The target was a helix-turn-helix domain-containing protein from Lactobacillaceae, possibly a single domain of it: MKIQTLTKEEQRLISFLPAGAERPRSQSELAALLYGNASNENKRKVRKLVNQSILDGAPVGSLHRSYNAGYFLITNEDERLAALQTLRTQSSSLIKRADKLRRTALWTN

The starting binder was a nanobody of 114 residues: QVQLVETGGGLVQPGGSLRLSCTASGFIFEINMMTWYRQAPGKQRELVAVILSEGNITNYTDSVRGRFTISRDNTKNMVYLQMNSLKPEDTAVYYCNVNAGSSWGQGTQVTVSS

Structure prediction before any mutation:
């Protein structure tokens, strides 16, 4: 299949994303828009939906800056590169934590 | 295979209007999100407008909001971009695209100059 089709839920997510990285929409705002409230369960659903939409080829970016965190619709290459760097940083952090856990888990089963 | 053919570009004075068309084939049109992008000389390609599969849900970049209207006709496998109040900064090659995919047509040139 040459085209990755987006689900209706993924398309709905895109409809709520601001175009461009200057005004990302928070996880809480998206949870309220998509699912009715910003409960922890609904915020988790937003995270899963964003992750799946990116895997399905949607141009969804994320920012994890201390002052401006959230999600946006990628509009150009500079924004695509910024979104990639965010994912790269998250991947490096997970790898570092896994390495530390490997060293502290000293028991055998 | 995915094919996208853009038409309707041209030369227009500032304040003028153009309507772009995109004919799509090689996929099930009515279930897919369609987009318009543009690329000016020496600049990166940028998103202009998005229309969801249901056709009544749209999104626009801020620079065109209120001036451009994206629409689709699922019976003809076509997506349109009505461009009103055109400005010199709208000068670009315009491309349509499906699901932000990697298949591109040749585009259609829009030139806005006095």

The site comprised the target's N-terminal loop (Ile3 to Leu6), the following helix (Gln11 to Ser15), and patches around Pro59 and from Leu73 to Asp78. The nanobody's CDR1 and CDR3 loops met the N-terminal loop, CDR2 lay against the helix, and framework residues Gln44 and Leu47 covered the Leu73 patch. Numbering runs sequentially along each chain, not by an antibody scheme. Every structure and binding outcome here was computed, and none was measured.

The first variant changed the binder's isoleucine 31 to histidine and methionine 33 to glutamine. Ile31 had rested on target Thr5, its backbone hydrogen-bonded to Gln11, while Met33 lay against Leu6 and Ile14. The result was a far poorer predicted binder than the starting design, with no reliable pose. Both replacements put polar groups where hydrophobic ones had packed, so either could have been responsible.

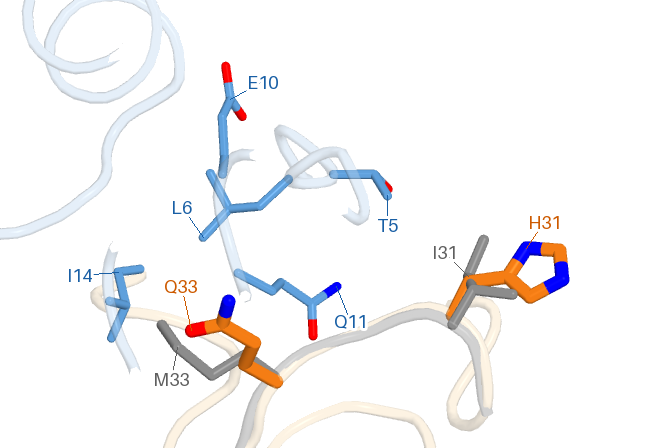
Isoleucine 31 to histidine and methionine 33 to glutamine, overlaid on the earlier pose near target Thr5, Leu6, Gln11 and Ile14, with old side chains gray, new ones orange and target residues blue. Only one of the repeated predictions is pictured each time, with dashes for its possible hydrogen bonds; the text counts only contacts that most of the models share.

Next, isoleucine 57 to valine shortened a CDR2 side chain that only grazed target Ser15. Predicted binding was essentially unchanged, and the starting design remained the parent sequence. Valine grazed Ser15 too, suggesting that the missing methyl group did little in this pose.

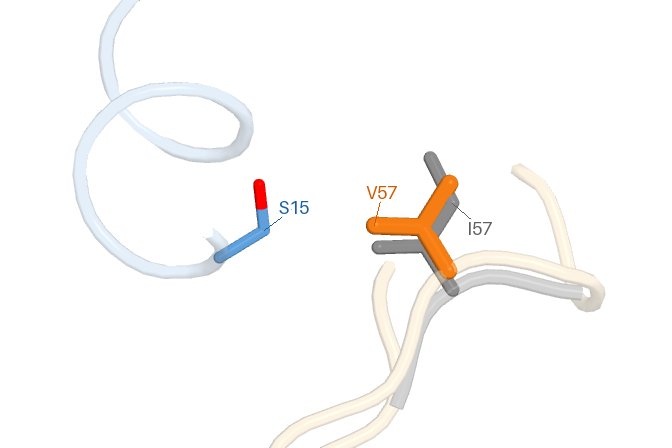
Isoleucine 57 to valine, beside target Ser15.

Leucine 52 to arginine altered a CDR2 residue that leaned on target Gln11. This made a much poorer predicted binder, which could not be placed with confidence. A long, positive side chain may fit badly against a helix that already carries Lys8 and Arg12.

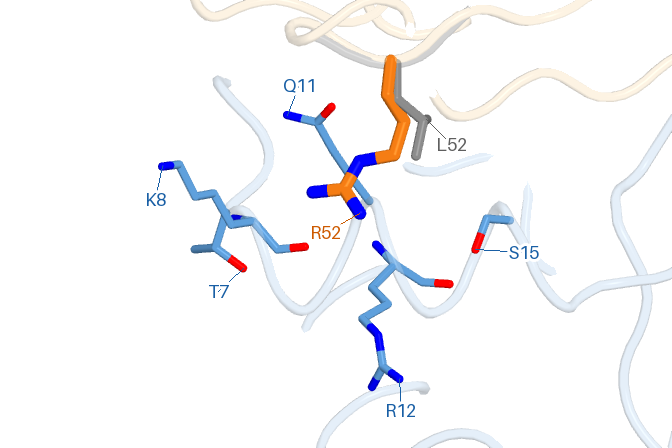
Leucine 52 to arginine, overlaid on the earlier pose near target Lys8, Gln11, Arg12 and Ser15.

Methionine 33 to glutamine was then tried alone, at the contact with target Leu6 and Ile14. It too gave a far poorer predicted binder without a dependable pose, so this replacement was damaging by itself. Glutamine is similar to methionine in length, but burying its amide among hydrocarbon side chains probably cost hydrogen bonds to water.

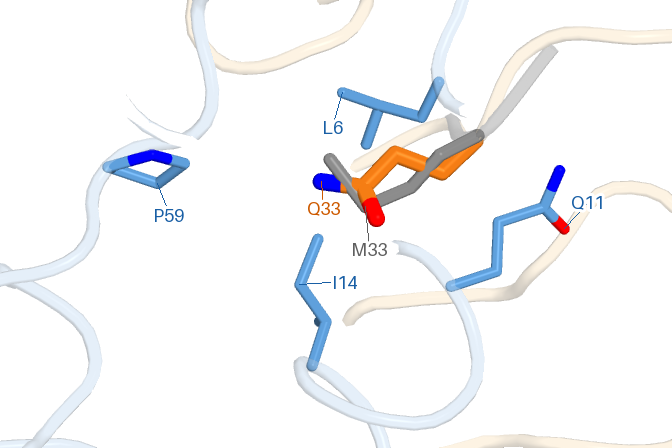
Methionine 33 to glutamine, with target Leu6, Gln11, Ile14 and Pro59.

Phenylalanine 29 to aspartate changed a CDR1 residue that had no consistent contact with the target. The variant was a better predicted binder and became the parent sequence. Asp29 touched target Ile3, and the binder's Asn32 now packed against Thr5 and Leu6, although its hydrogen bond to Thr5 was lost, as was Met33's contact with Ile14. Exchanging an unused aromatic ring for a small, charged group may have let CDR1 settle differently.

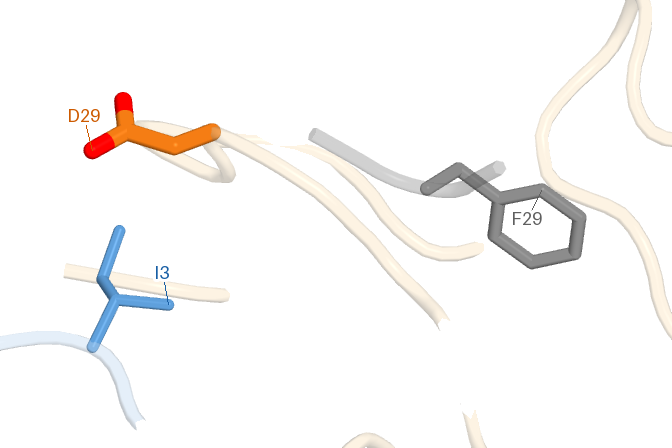
Phenylalanine 29 to aspartate beside target Ile3, with the old binder overlaid on the new pose.

Glutamate 54 to glutamine was paired with alanine 100 to tyrosine. Glu54, in CDR2, had lain against target Lys8 and Gln11, and Ala100, in CDR3, had brushed Gly57 and Pro59. A much poorer predicted binder resulted. Tyr100 reached Pro59, while Gln54 kept a backbone hydrogen bond to Gln11 but no longer packed against it. Losing a negative charge beside Lys8 and adding bulk to CDR3 were both plausible causes.

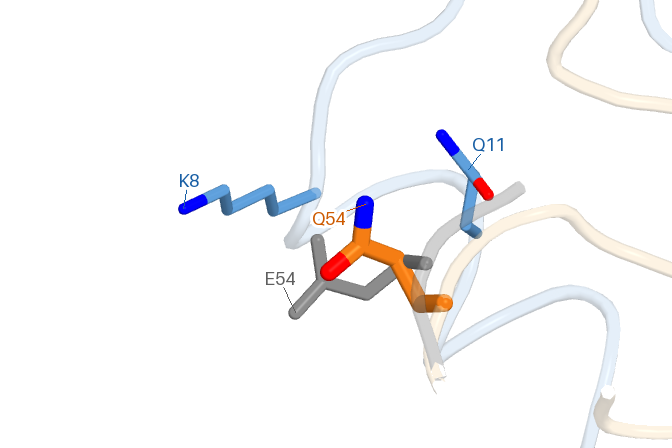
Glutamate 54 to glutamine, with target Lys8 and Gln11.

Another variant combined asparagine 32 to methionine with alanine 100 to glutamate. Asn32 had touched target Thr5 and Leu6 and hydrogen-bonded to the Leu6 backbone, while Ala100 sat at the edge of Gly57 and Pro59. This was a far poorer predicted binder, and its pose was uncertain. A carboxylate would find little to pair with at that glycine and proline, though this variant alone could not separate the two replacements.

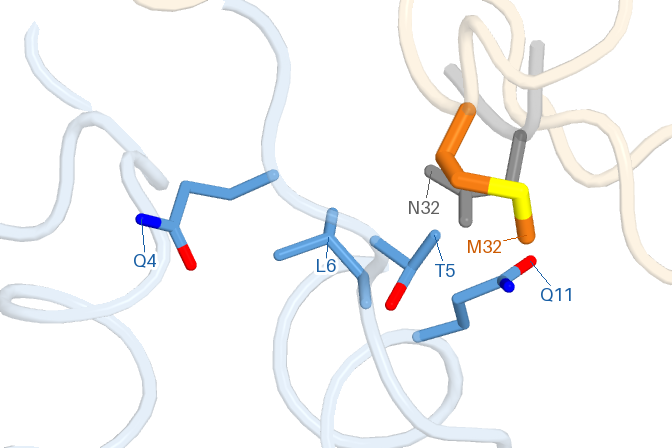
Asparagine 32 to methionine, with target Gln4, Thr5, Leu6 and Gln11.

Aspartate 29 to leucine came with methionine 33 to arginine. In the parent sequence, Asp29 touched target Ile3, and Met33 lay against Leu6 and Pro59. The pair made a much poorer predicted binder, with no trustworthy pose. A charge in that hydrophobic patch was a likely problem, in keeping with glutamine's effect there, but the loss of Asp29 may also have mattered.

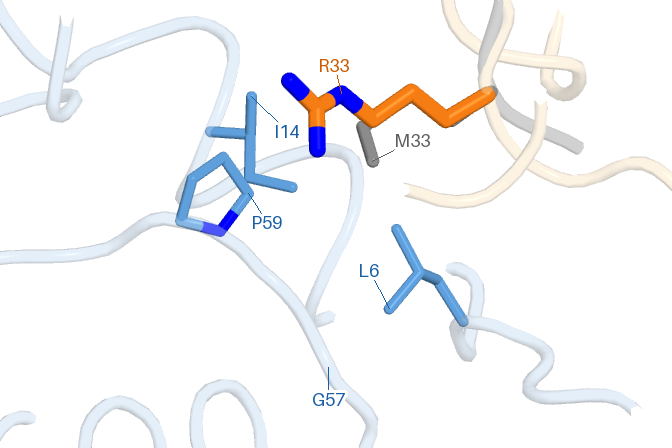
Methionine 33 to arginine, overlaid on the earlier pose near target Leu6, Ile14, Gly57 and Pro59.

Asparagine 32 to threonine placed a smaller polar residue at the contact with target Thr5 and Leu6. It was neither a better nor a poorer predicted binder, and the parent sequence stayed. Threonine gave up Thr5 but preserved both the packing on Leu6 and the hydrogen bond to its backbone, apparently enough to stand in for asparagine.

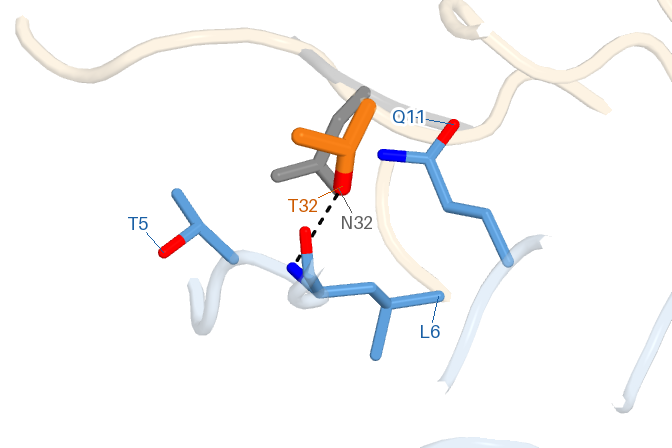
Asparagine 32 to threonine, with target Thr5, Leu6 and Gln11.

Asparagine 32 to methionine, now alone, put a side chain without an amide at the same Thr5 and Leu6 contact. This yielded a better predicted binder, which was carried forward. Met32 lost the hydrogen bond but spanned target Ile3, Thr5 and Leu6, and the binder's Asp29 formed a salt bridge with Lys2. Wider hydrophobic coverage seemed to be worth more than the polar bond. The result also pointed to Glu100 as the trouble in the earlier pairing.

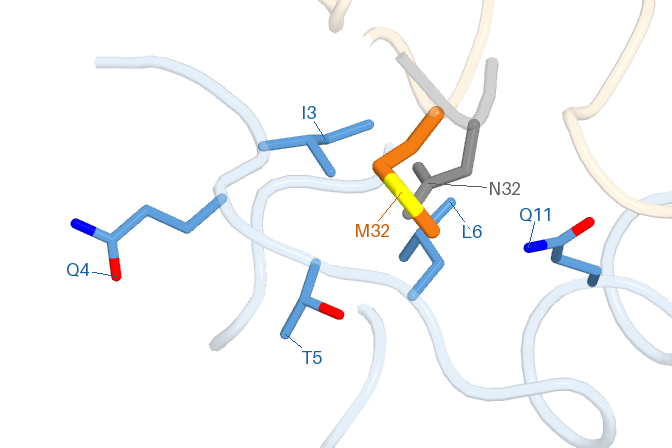
Asparagine 32 to methionine, with target Ile3, Thr5, Leu6 and Gln11.

Alanine 100 to valine enlarged a residue that by now packed against target Ile3. The variant was a poorer predicted binder. Val100 merely skimmed Gly57 and Pro59, the binder's Met32 and Met33 both lost Ile3, and the salt bridge to Lys2 disappeared. Even two extra methyl groups seemed enough to dislodge the target's N-terminal loop.

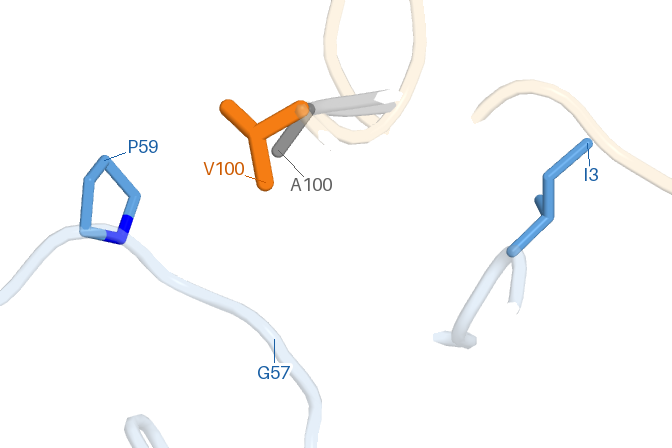
Alanine 100 to valine, with target Ile3, Gly57 and Pro59.

Isoleucine 57 to valine was revisited in the current parent sequence, where Ile57 packed against both target Gln11 and Ser15. This time it produced a far poorer predicted binder that lacked a reliable pose. The methyl group may have mattered more once the residue was engaged with the helix, although the contacts hardly explained so large an effect. A neutral replacement need not stay neutral in another background.

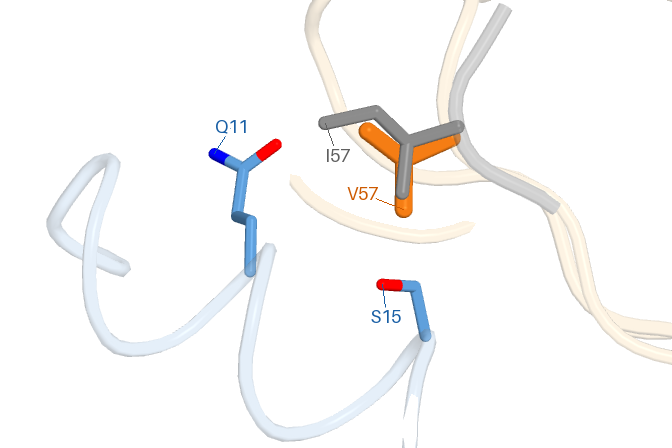
Isoleucine 57 to valine, overlaid on the earlier pose near target Gln11 and Ser15.

Isoleucine 28 to threonine and methionine 32 to leucine were made together in CDR1. Ile28 had no lasting target contact, whereas Met32 covered Ile3, Thr5 and Leu6. Together they gave a better predicted binder, the new parent sequence. Leu32 covered the same residues, and Thr28 stayed clear of the target. Elsewhere, the binder's Asn59 gained contact with Ser15, and its Asp62 lost a salt bridge to Arg23. Leucine's lower flexibility or threonine's greater polarity may have helped, but the contacts did not settle it.

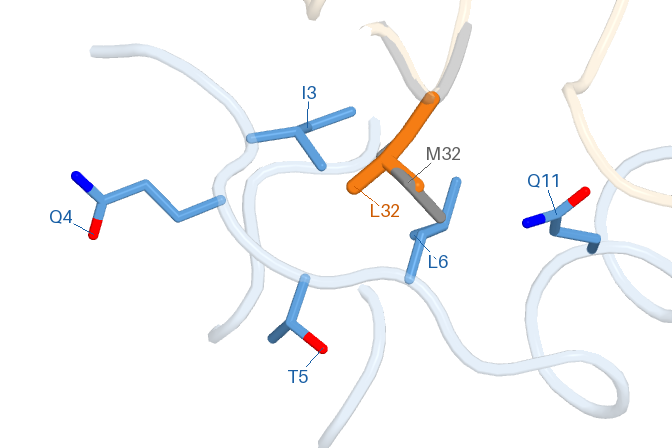
Methionine 32 to leucine, with target Ile3, Thr5, Leu6 and Gln11.

Leucine 52 to arginine was combined with asparagine 99 to aspartate. Leu52 had packed against target Gln11 and Ile14. Asn99, in CDR3, had rested on Ile3 and hydrogen-bonded to its backbone through both main chain and side chain. The outcome was a much poorer predicted binder with no dependable pose. Arginine 52 had already been harmful alone, and aspartate, whose side chain cannot normally donate a hydrogen bond, may have added to the damage.

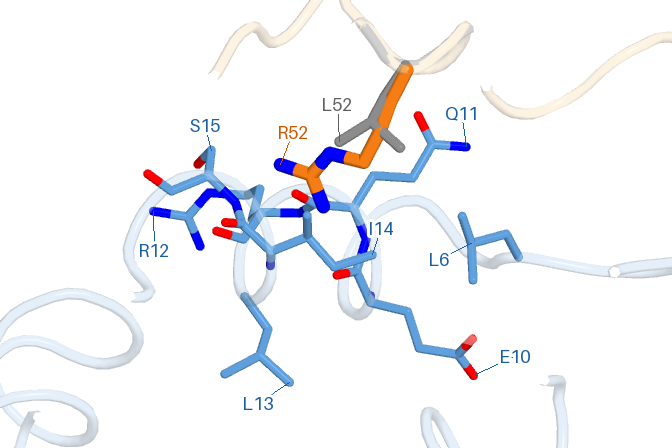
Leucine 52 to arginine, overlaid on the earlier pose near target Gln11, Arg12, Ile14 and Ser15.

Aspartate 29 to leucine and asparagine 99 to methionine changed the partners of target Lys2 and Ile3, respectively. This variant was a far poorer predicted binder. Leu29 found no stable contact, while Met99 left Ile3 for Gln4, Leu6 and the stretch from Gly57 to Pro59. The new packing apparently could not repay the lost salt bridge and hydrogen bonds.

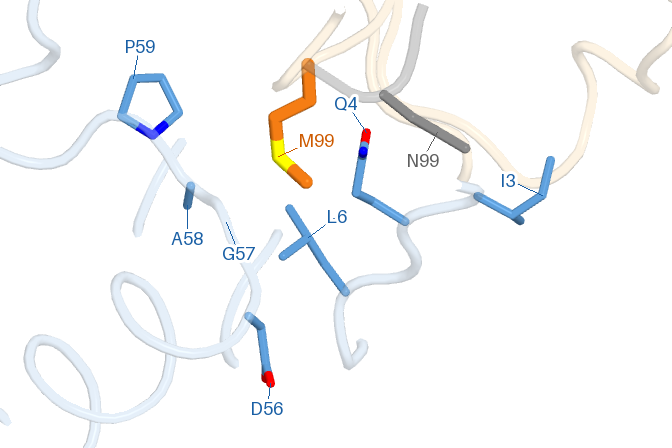
Asparagine 99 to methionine, with target Ile3, Gln4, Leu6, Gly57 and Pro59.

Aspartate 29 to serine and leucine 32 to threonine altered the salt bridge to target Lys2 and the cover over Ile3, Thr5 and Leu6. They made a poorer predicted binder, and the pose shifted. Ser29 touched Lys2 and Ile3, and the two new residues hydrogen-bonded to the backbones of Ile3 and Leu6, respectively. However, the salt bridge was gone, and binder positions 32 and 33 no longer reached Ile3, losses that probably outweighed the new bonds.

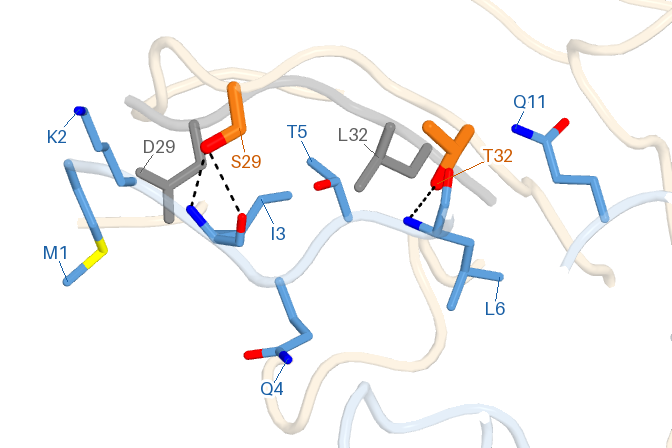
Aspartate 29 to serine and leucine 32 to threonine, with target Lys2, Ile3, Thr5 and Leu6.

The best design carried isoleucine 28 to threonine, phenylalanine 29 to aspartate and asparagine 32 to leucine. It was a far better predicted binder than the starting design, with a confidently modelled interface: QVQLVETGGGLVQPGGSLRLSCTASGFTDEILMMTWYRQAPGKQRELVAVILSEGNITNYTDSVRGRFTISRDNTKNMVYLQMNSLKPEDTAVYYCNVNAGSSWGQGTQVTVSS

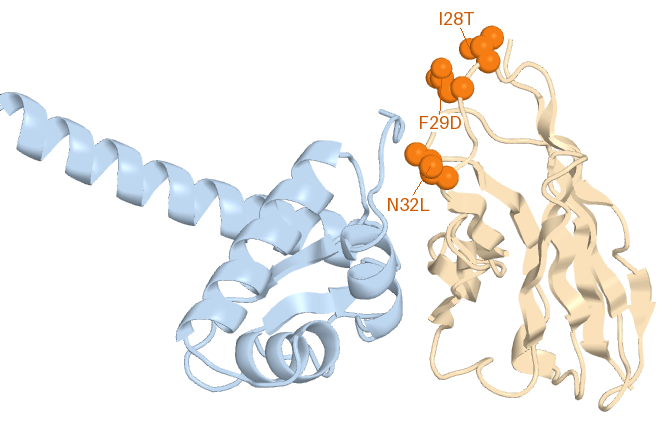
The final complex, with the target pale blue, the binder pale orange and the side chains that differ from the start as orange spheres.

Against this target, the predictions favor a binder that closes around Ile3 of the N-terminal loop. That means leucine or methionine at binder position 32, methionine at 33, a small alanine at 100, and asparagine at 99 to bond with the target's backbone, with aspartate at 29 pairing with Lys2. Along the target's helix, they favor keeping the hydrophobic Leu52 and Ile57, together with the hydrogen bonds from Ser53 and Glu54 to Gln11. The binder's Gln44, Leu47 and Asn59 also carried the interface, though they were never varied. The changes to avoid are polar or charged side chains at 33, arginine at 52, extra bulk at 100, a shorter residue at 57 once it meets the helix, and probably any loss of the polar anchors at 29 and 99.